# Reading a nanobody interface with nitrogen regulatory protein P-II

Our target is nitrogen regulatory protein P-II from Novosphingobium: MGEGMTTTDAMIEIRAVIRPARLDPLRAALRQIPEFPGMSVIKIDGCSALWVEQSEPGGIKRDLLDYTPKAMVTIVAPESAVEVLIATIHRIAHTGRMGDGLIWTCRVENFIRITTPA

Our starting binder is a nanobody, numbered sequentially along its chain: EVQLVESGGGLVQPGGSLRLSCAASGYPISVLRSGWYRQAPGKGREFVAAITILGRTYYADSVKGRFTISRDNSKNTVYLQMNSLRAEDTAVYYCAARDLGYPPSEYWGQGTQVTVSS

This is the structural model for those sequences.
Amino acid sequence: MGEGMTTTDAMIEIRAVIRPARLDPLRAALRQIPEFPGMSVIKIDGCSALWVEQSEPGGIKRDLLDYTPKAMVTIVAPESAVEVLIATIHRIAHTGRMGDGLIWTCRVENFIRITTPA
Amino acid sequence: EVQLVESGGGLVQPGGSLRLSCAASGYPISVLRSGWYRQAPGKGREFVAAITILGRTYYADSVKGRFTISRDNSKNTVYLQMNSLRAEDTAVYYCAARDLGYPPSEYWGQGTQVTVSS
Repeated sequence: MGEGMTTTDAMIEIRAVIRPARLDPLRAALRQIPEFPGMSVIKIDGCSALWVEQSEPGGIKRDLLDYTPKAMVTIVAPESAVEVLIATIHRIAHTGRMGDGLIWTCRVENFIRITTPA
Repeated sequence: EVQLVESGGGLVQPGGSLRLSCAASGYPISVLRSGWYRQAPGKGREFVAAITILGRTYYADSVKGRFTISRDNSKNTVYLQMNSLRAEDTAVYYCAARDLGYPPSEYWGQGTQVTVSS
């Protein structure tokens, strides 16, 4: 009789590409959110096609000069927590300048926690 | 300083339709939880509809099946399509937007009058 209630347990993968300097402020803000389940970080090099085209005539030739260090943050969380997590990431990463980054989500089909049972 | 401006209200006969718009400025609605509330004369403000950052929608029981909330991120605008209007839907309709990040913030429009009368 309770099968219809399980949709609130759907897991969402949140990914964000942000400036590396924003990682520490982001972690501090996320710690204030009780539903924050932790995050993973991958260091990457990013290149914005729009930035290159607008900044330089013939900007395609300047791809190597436009690679910049970025951080990719990954959070896997229940759908009920996603809005507060996305809103927090956006606020902390936002400066108003080009290159602030981007956020996207994917639905997780299977989720298994490796931790020892209580 | 998020600003919300509603439009599209008016006088309509029972069974008619109206589409309300809420144009936001100062912040992208793509990272806000947005919604509509209404207030009839002499009554408190009541929830009508909401749309989450991920596009999930919620409705008050009194409007389910008749009203549809939607969002166009490219126009920074939230809509409320109201069909099969009844006299009981007469109210001032308010757009609201909530930044659920840390710390949370809430923004309201000025309201637009909807009158359903035969």

The site is mostly helical. It takes in the target's stretch from Val82 to His94, along with residues around Gln32. At the outset, the binder's CDR1 loop lies against the target's His90, CDR2 gathers around Glu83, and CDR3 reaches Glu83, Arg91 and Gln32.

All the structures and binding outcomes we will look at are computed, and none has been measured. Each variant is built on the best design so far, which we will call the working design, and is compared with it.

## 1. L54V

We first examine L54V, and the prediction is a loss of binding relative to the working design. The binder's Leu54, in CDR2, rests against the target's Val82. Valine is shorter and branches closer to the backbone, so it may fall short of that hydrophobic partner, though the variant has no reliable pose in which to check. We keep leucine.

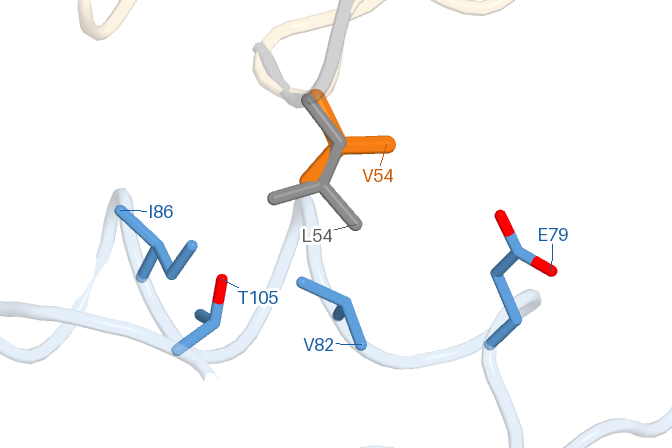
L54V near the target's Glu79, Val82 and Ile86, with the old side chain gray, the new one orange and target residues blue. Only one of the repeated predictions is pictured each time, with dashes for its possible hydrogen bonds; the text goes by what most predictions agree on, which may be fewer bonds.

## 2. Y27F

Carrying Y27F, the binder is predicted to bind much like the working design. Its Tyr27, in CDR1, both lies against the target's His90 and hydrogen-bonds to it. Phenylalanine, lacking the hydroxyl, gives up the bond but keeps the packing, which suggests that the ring matters more. With nothing gained, tyrosine stays.

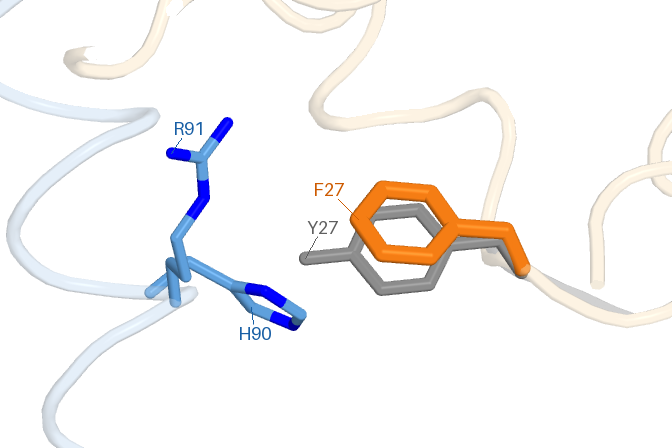
Y27F beside the target's His90 and Arg91.

## 3. V31M

Taken on its own, V31M appears to favor binding in the model. The binder's Val31, in CDR1, touches the target's His90, while the longer, flexible methionine reaches Ile86 as well. Elsewhere, the binder's Pro28 picks up His94 and its Ile53 picks up Ala87, although its Arg56 loses a salt bridge to Glu79. The broader packing plausibly outweighs that loss, and Met31 joins the working design.

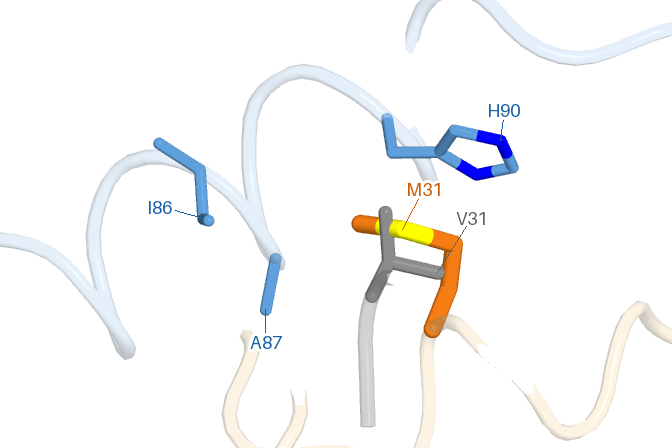
V31M with the target's Ile86, Ala87 and His90.

## 4. P28H

As long as P28H is included, the binder is expected to fall far behind the working design. Its Pro28 nestles against the target's His90 and His94, and with histidine there the complex cannot be placed with confidence. Proline offers a compact nonpolar surface and restrains the backbone, and a larger, polar ring may sacrifice both. Proline remains.

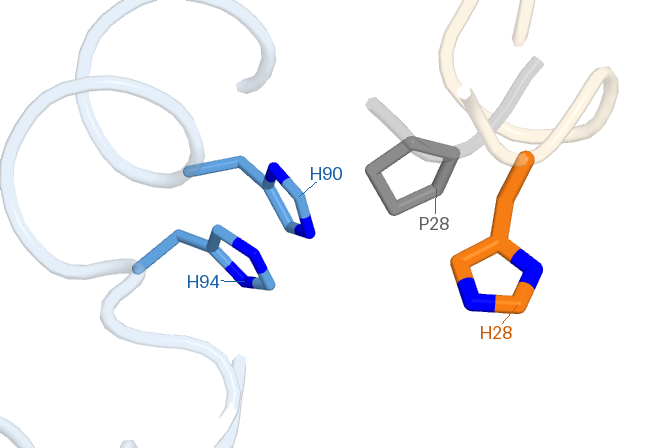
P28H next to the target's His90 and His94.

## 5. L100I

Next we examine L100I, and the computed result is a gain in binding. At this CDR3 position, leucine and isoleucine touch the same target residues, Glu83 and Val84. The visible difference is nearby, where the binder's Tyr102 gains contact with the target's Ala29. Branching nearer the backbone may settle the loop a little differently, though that is an inference. We carry Ile100 forward.

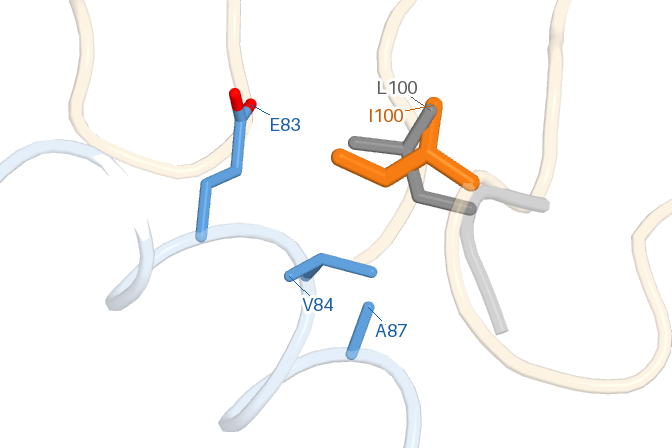
L100I with the target's Glu83, Val84 and Ala87.

## 6. I53P + G101D + Y102I

Carrying I53P + G101D + Y102I, the binder is predicted to bind far worse, and no dependable pose emerges. In the working design, Ile53 of CDR2 contacts the target's Glu83, Ile86 and Ala87, and its backbone hydrogen-bonds to Glu83. In CDR3, Gly101 only grazes Val84, Ala87 and Thr88, while Tyr102 lies across Ala29, Gln32 and Ile33 and makes a backbone hydrogen bond to Thr88.

Proline has no backbone NH to donate, aspartate brings charge to a largely nonpolar patch, and isoleucine removes a broad ring. Any of these could hurt, so we cannot assign blame. None is kept.

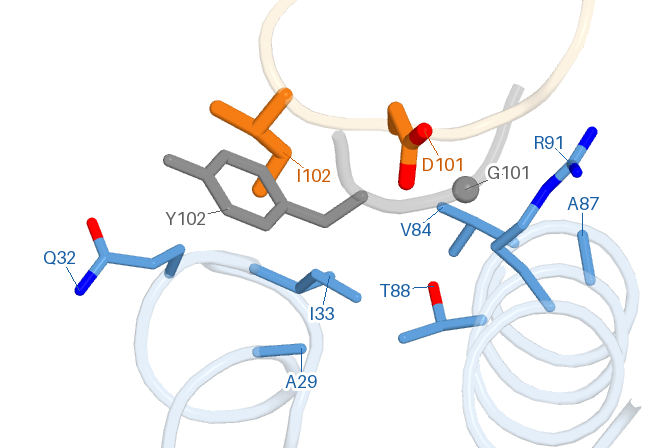
Y102I and G101D, with the variant laid onto the earlier design's pose, near the target's Ala29, Gln32, Ile33, Val84, Ala87 and Thr88.

## 7. T52I + I53P + G101Y

Taken as a set, T52I + I53P + G101Y appears to disfavor binding strongly in the calculation. The binder's Thr52 sits against the target's Glu83, and isoleucine removes its hydroxyl. Proline again alters the neighboring backbone, and tyrosine puts a large ring where Gly101 skims the target helix. The pose is uncertain, and although I53P is common to this variant and the previous one, neither isolates it. The working design stands.

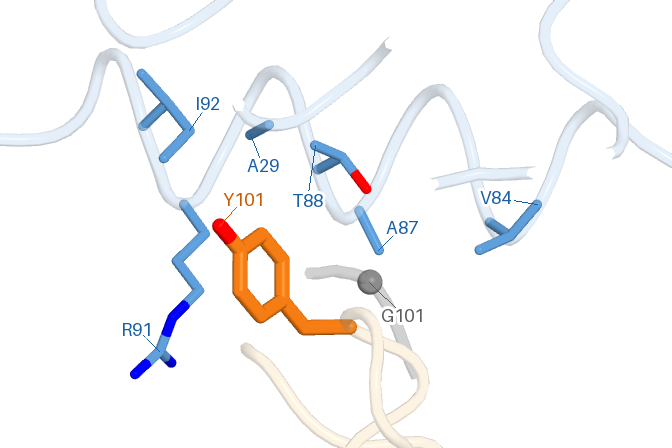
G101Y among the target's Val84, Ala87, Thr88 and Arg91.

## 8. D99E

With D99E included, the binder is expected to track the working design closely. Its Asp99, in CDR3, forms a salt bridge with the target's Arg91. Glutamate, one methylene longer, preserves the bridge and adds some packing against that arginine. Either acid seems able to reach, and we stay with aspartate for this step.

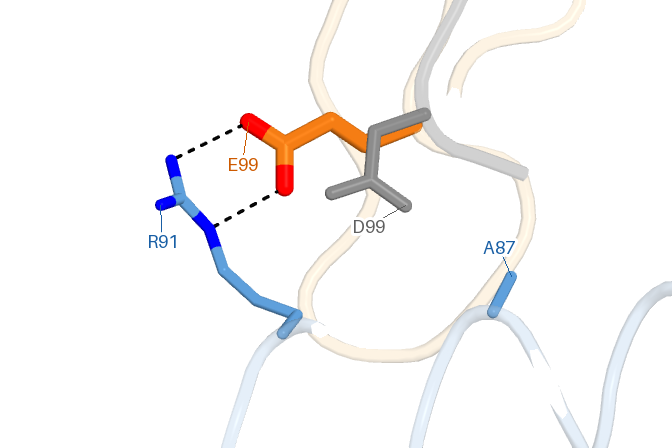
D99E beside the target's Ala87 and Arg91.

## 9. M31I + I53L + I100L

For M31I + I53L + I100L, the prediction is a large loss of binding, with no well-defined pose. These replacements look conservative, yet they reshape hydrophobic contacts in every CDR. The binder's Met31 covers the target's Ile86 and His90, its Ile53 covers Glu83, Ile86 and Ala87, and its Ile100 covers Glu83 and Val84. Returning to Leu100 undoes an earlier gain, but we cannot divide the loss among the three. We keep none of them.

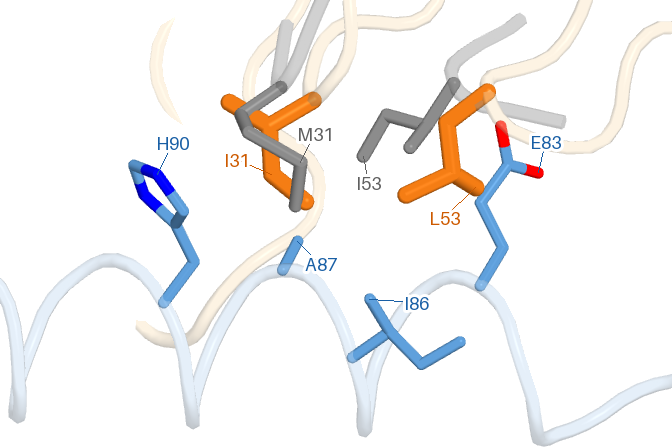
I53L and M31I with the target's Glu83, Ile86, Ala87 and His90.

## 10. G101Y

Carrying G101Y alone, the binder is predicted to bind far worse than the working design. Where glycine merely brushes the helix, tyrosine presses on the target's Thr88 and Arg91. The binder's Leu54 and Ile100 also gain contacts, with Glu83 and Ala87 respectively. But its Tyr102 loses Ala29 and Ile33, and its Ile53 loses Ile86. The bulky ring seems to win its contacts by pushing other residues off theirs, so glycine stays.

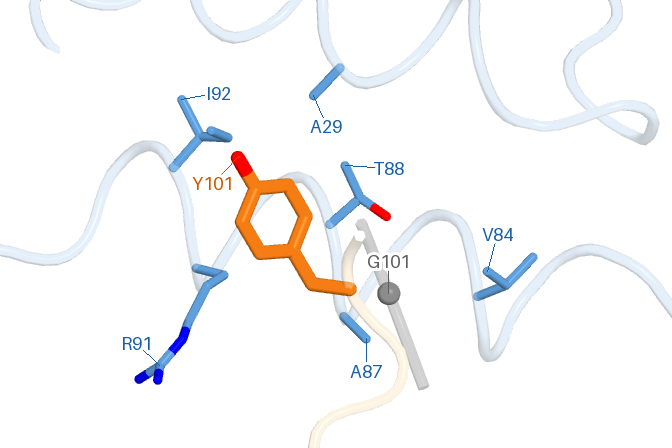
G101Y with the target's Ala29, Val84, Ala87, Thr88, Arg91 and Ile92.

## 11. T52Y + R56K + D99E

Taken together, T52Y + R56K + D99E appears to favor binding in the model. The binder's Tyr52 lies against the target's Glu83, as threonine did, and Glu99 maintains the salt bridge to Arg91. Position 56, in CDR2, has no lasting target contact as either arginine or lysine. Meanwhile the binder's Arg33 gains packing on Glu83, and its Ile53 lets go of Ile86.

An aromatic ring might enclose Glu83 better, and D99E alone was neutral, but nothing here isolates the source of the gain. All three replacements enter the working design.

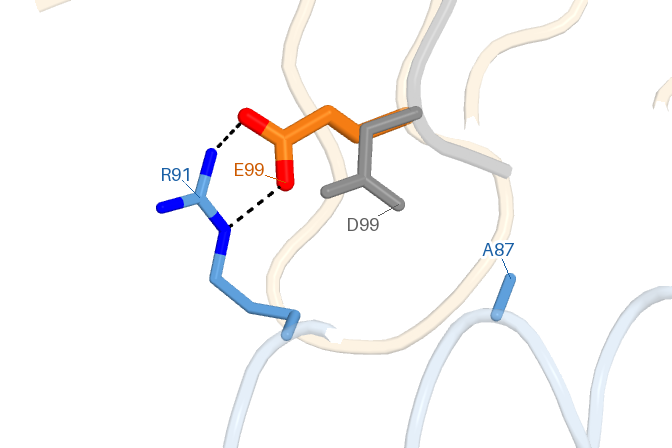
D99E, one of this variant's replacements, near the target's Ala87 and Arg91.

## 12. I53L

As long as I53L is included, the binder is expected to underperform the working design. Leucine retains both the backbone hydrogen bond and the packing that the binder's Ile53 makes with the target's Glu83, and it even adds Ala87. The contacts therefore do not explain the loss. Perhaps isoleucine's branching suits the local shape of CDR2 better. We retain it.

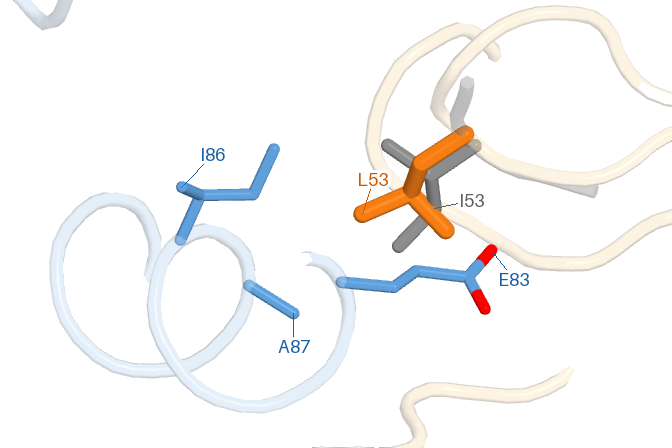
I53L against the target's Glu83, Ile86 and Ala87.

## 13. Y27M

When we examine Y27M, the computed result is a large loss of binding. By now the binder's Tyr27 lies against the target's His90, Arg91 and His94, with hydrogen bonds to His90 and the backbone of Arg91. The methionine variant yields no trustworthy pose. Since phenylalanine was tolerated earlier, the likelier problem is losing the flat, rigid ring, which a flexible chain cannot imitate. Tyrosine is kept.

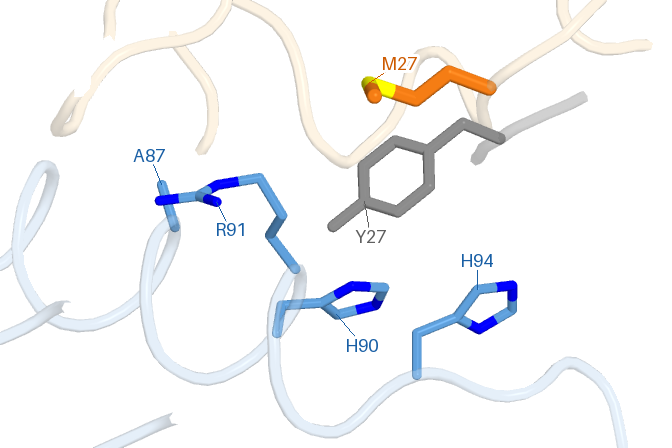
Y27M near the target's Ala87, His90, Arg91 and His94.

## 14. T57L

Carrying T57L, the binder is predicted to bind like the working design. Position 57 is in CDR2, but neither threonine nor leucine makes a persistent contact with the target. The added hydrophobic surface apparently has no partner, and we leave threonine in place.

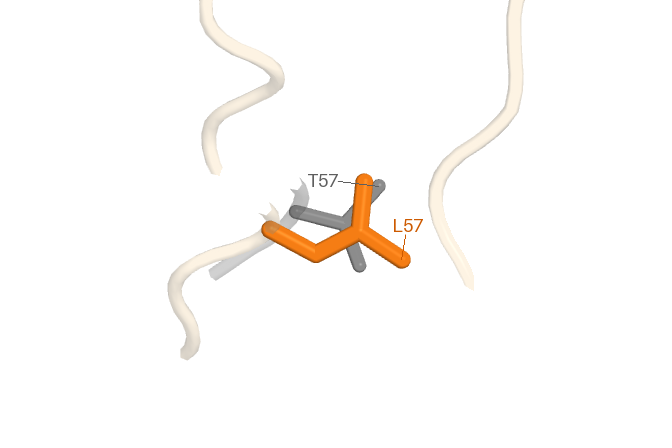
T57L, with no target residue close enough to be drawn.

## 15. Y27G

Taken on its own, Y27G appears to disfavor binding sharply in the calculation. Glycine keeps none of the contacts that the binder's Tyr27 makes with the target's His90, Arg91 and His94. The effect spreads, as the binder's Pro28 loses both histidines and its Tyr102 loses Ala29, with only a new contact between Ile100 and the target's Ala87 in return. The ring seems to hold its neighbor in place too, and Tyr27 stays.

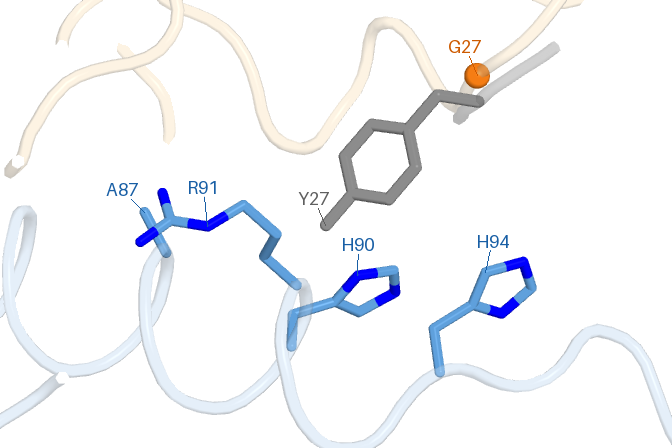
Y27G with the target's Ala87, His90, Arg91 and His94.

## 16. I53F

With I53F included, the binder is expected to trail the working design by a wide margin. Its Ile53 fits against the target's Glu83 and hydrogen-bonds to it through the backbone, whereas the phenylalanine variant has no convincing placement. The ring may be too large for this spot. Together with the leucine result, this suggests that being hydrophobic is not enough here, and we keep isoleucine.

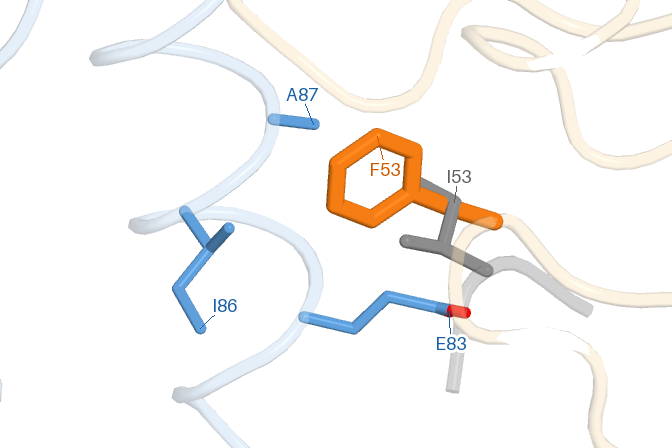
I53F beside the target's Glu83, Ile86 and Ala87.

## 17. P28D

Now we examine P28D, and the prediction is a steep loss of binding. We might imagine aspartate pairing with the target's His90 or His94, which the binder's Pro28 touches, but no credible complex emerges. As with histidine, a polar side chain seems a poor exchange for proline's nonpolar ring and constrained backbone. Proline is retained.

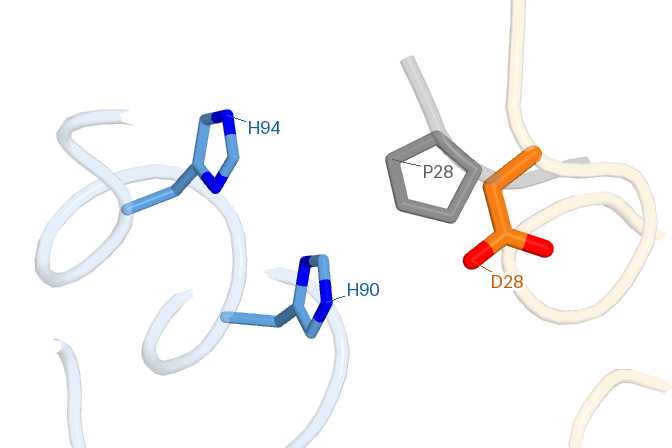
P28D next to the target's His90 and His94.

## 18. Y52W

Carrying Y52W, the binder is predicted to bind about as well as the working design. Tryptophan rests on the target's Glu83 just as tyrosine does. The binder's Leu54 gains a backbone hydrogen bond to that glutamate, while its Arg33 loses packing against it, and these changes may cancel. There seems to be room for a larger ring but no reward, so Tyr52 stays.

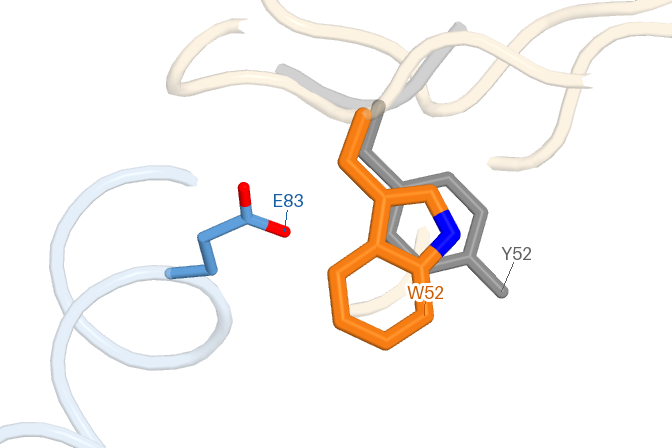
Y52W against the target's Glu83.

## 19. G101T

Taken on its own, G101T appears to be binding-neutral in the model. Threonine turns glycine's glancing approach into real contact with the target's Ala87, which the binder's Ile100 now touches too. The binder's Tyr102 shifts, gaining Pro34 and Val84 but losing Ala29 and its backbone hydrogen bond to Thr88. CDR3 can apparently absorb a small side chain here, unlike tyrosine. Without a gain, we keep glycine.

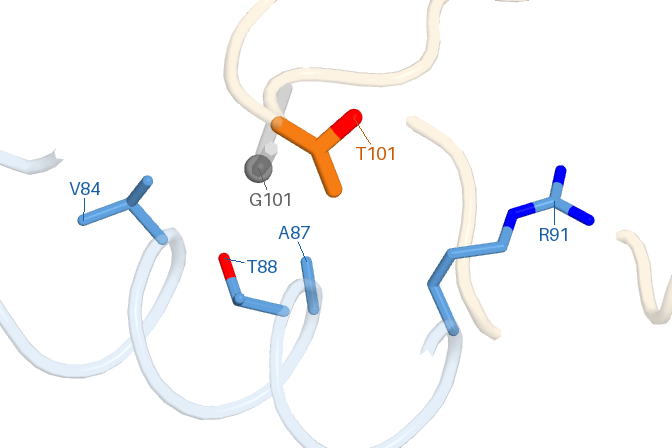
G101T among the target's Val84, Ala87, Thr88 and Arg91.

## The resulting design

The best design overall comes from variant 11 and carries V31M + T52Y + R56K + D99E + L100I. It is predicted to bind far better than the starting nanobody, with moderate confidence in the modelled interface.

Its sequence is: EVQLVESGGGLVQPGGSLRLSCAASGYPISMLRSGWYRQAPGKGREFVAAIYILGKTYYADSVKGRFTISRDNSKNTVYLQMNSLRAEDTAVYYCAAREIGYPPSEYWGQGTQVTVSS

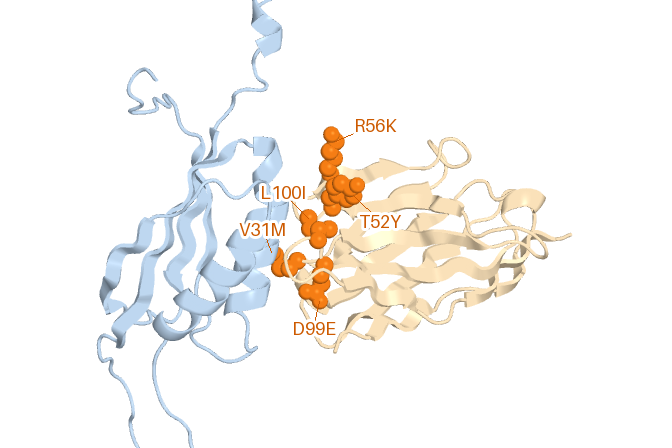
The whole final complex, with the target pale blue, the binder pale orange and side chains that differ from the start as orange spheres.

## What this target wants from a binder

Around the target's His90, Arg91 and His94, the predictions favor an aromatic ring at binder position 27, either tyrosine or phenylalanine, followed by proline at 28. At 31 they favor methionine, which spans Ile86 and His90.

Around the target's Glu83, they favor isoleucine at 53, with its backbone hydrogen bond, and leucine over valine at 54. Tyrosine and tryptophan serve about equally at 52. The binder's Arg33 supplies a salt bridge here, though it was never varied.

In CDR3, either acid at 99 pairs with the target's Arg91, isoleucine is preferred to leucine at 100, and glycine or threonine fits at 101. Tyr102 covers the target's Ala29, Gln32 and Ile33, but was never replaced alone. Positions 56 and 57 offer no stable contact in the final design.

The predictions argue against removing the ring at 27, putting polar residues at 28, using leucine or phenylalanine at 53, and crowding 101 with a large ring. Throughout, they favor side chains that fit this helical surface without displacing their neighbors.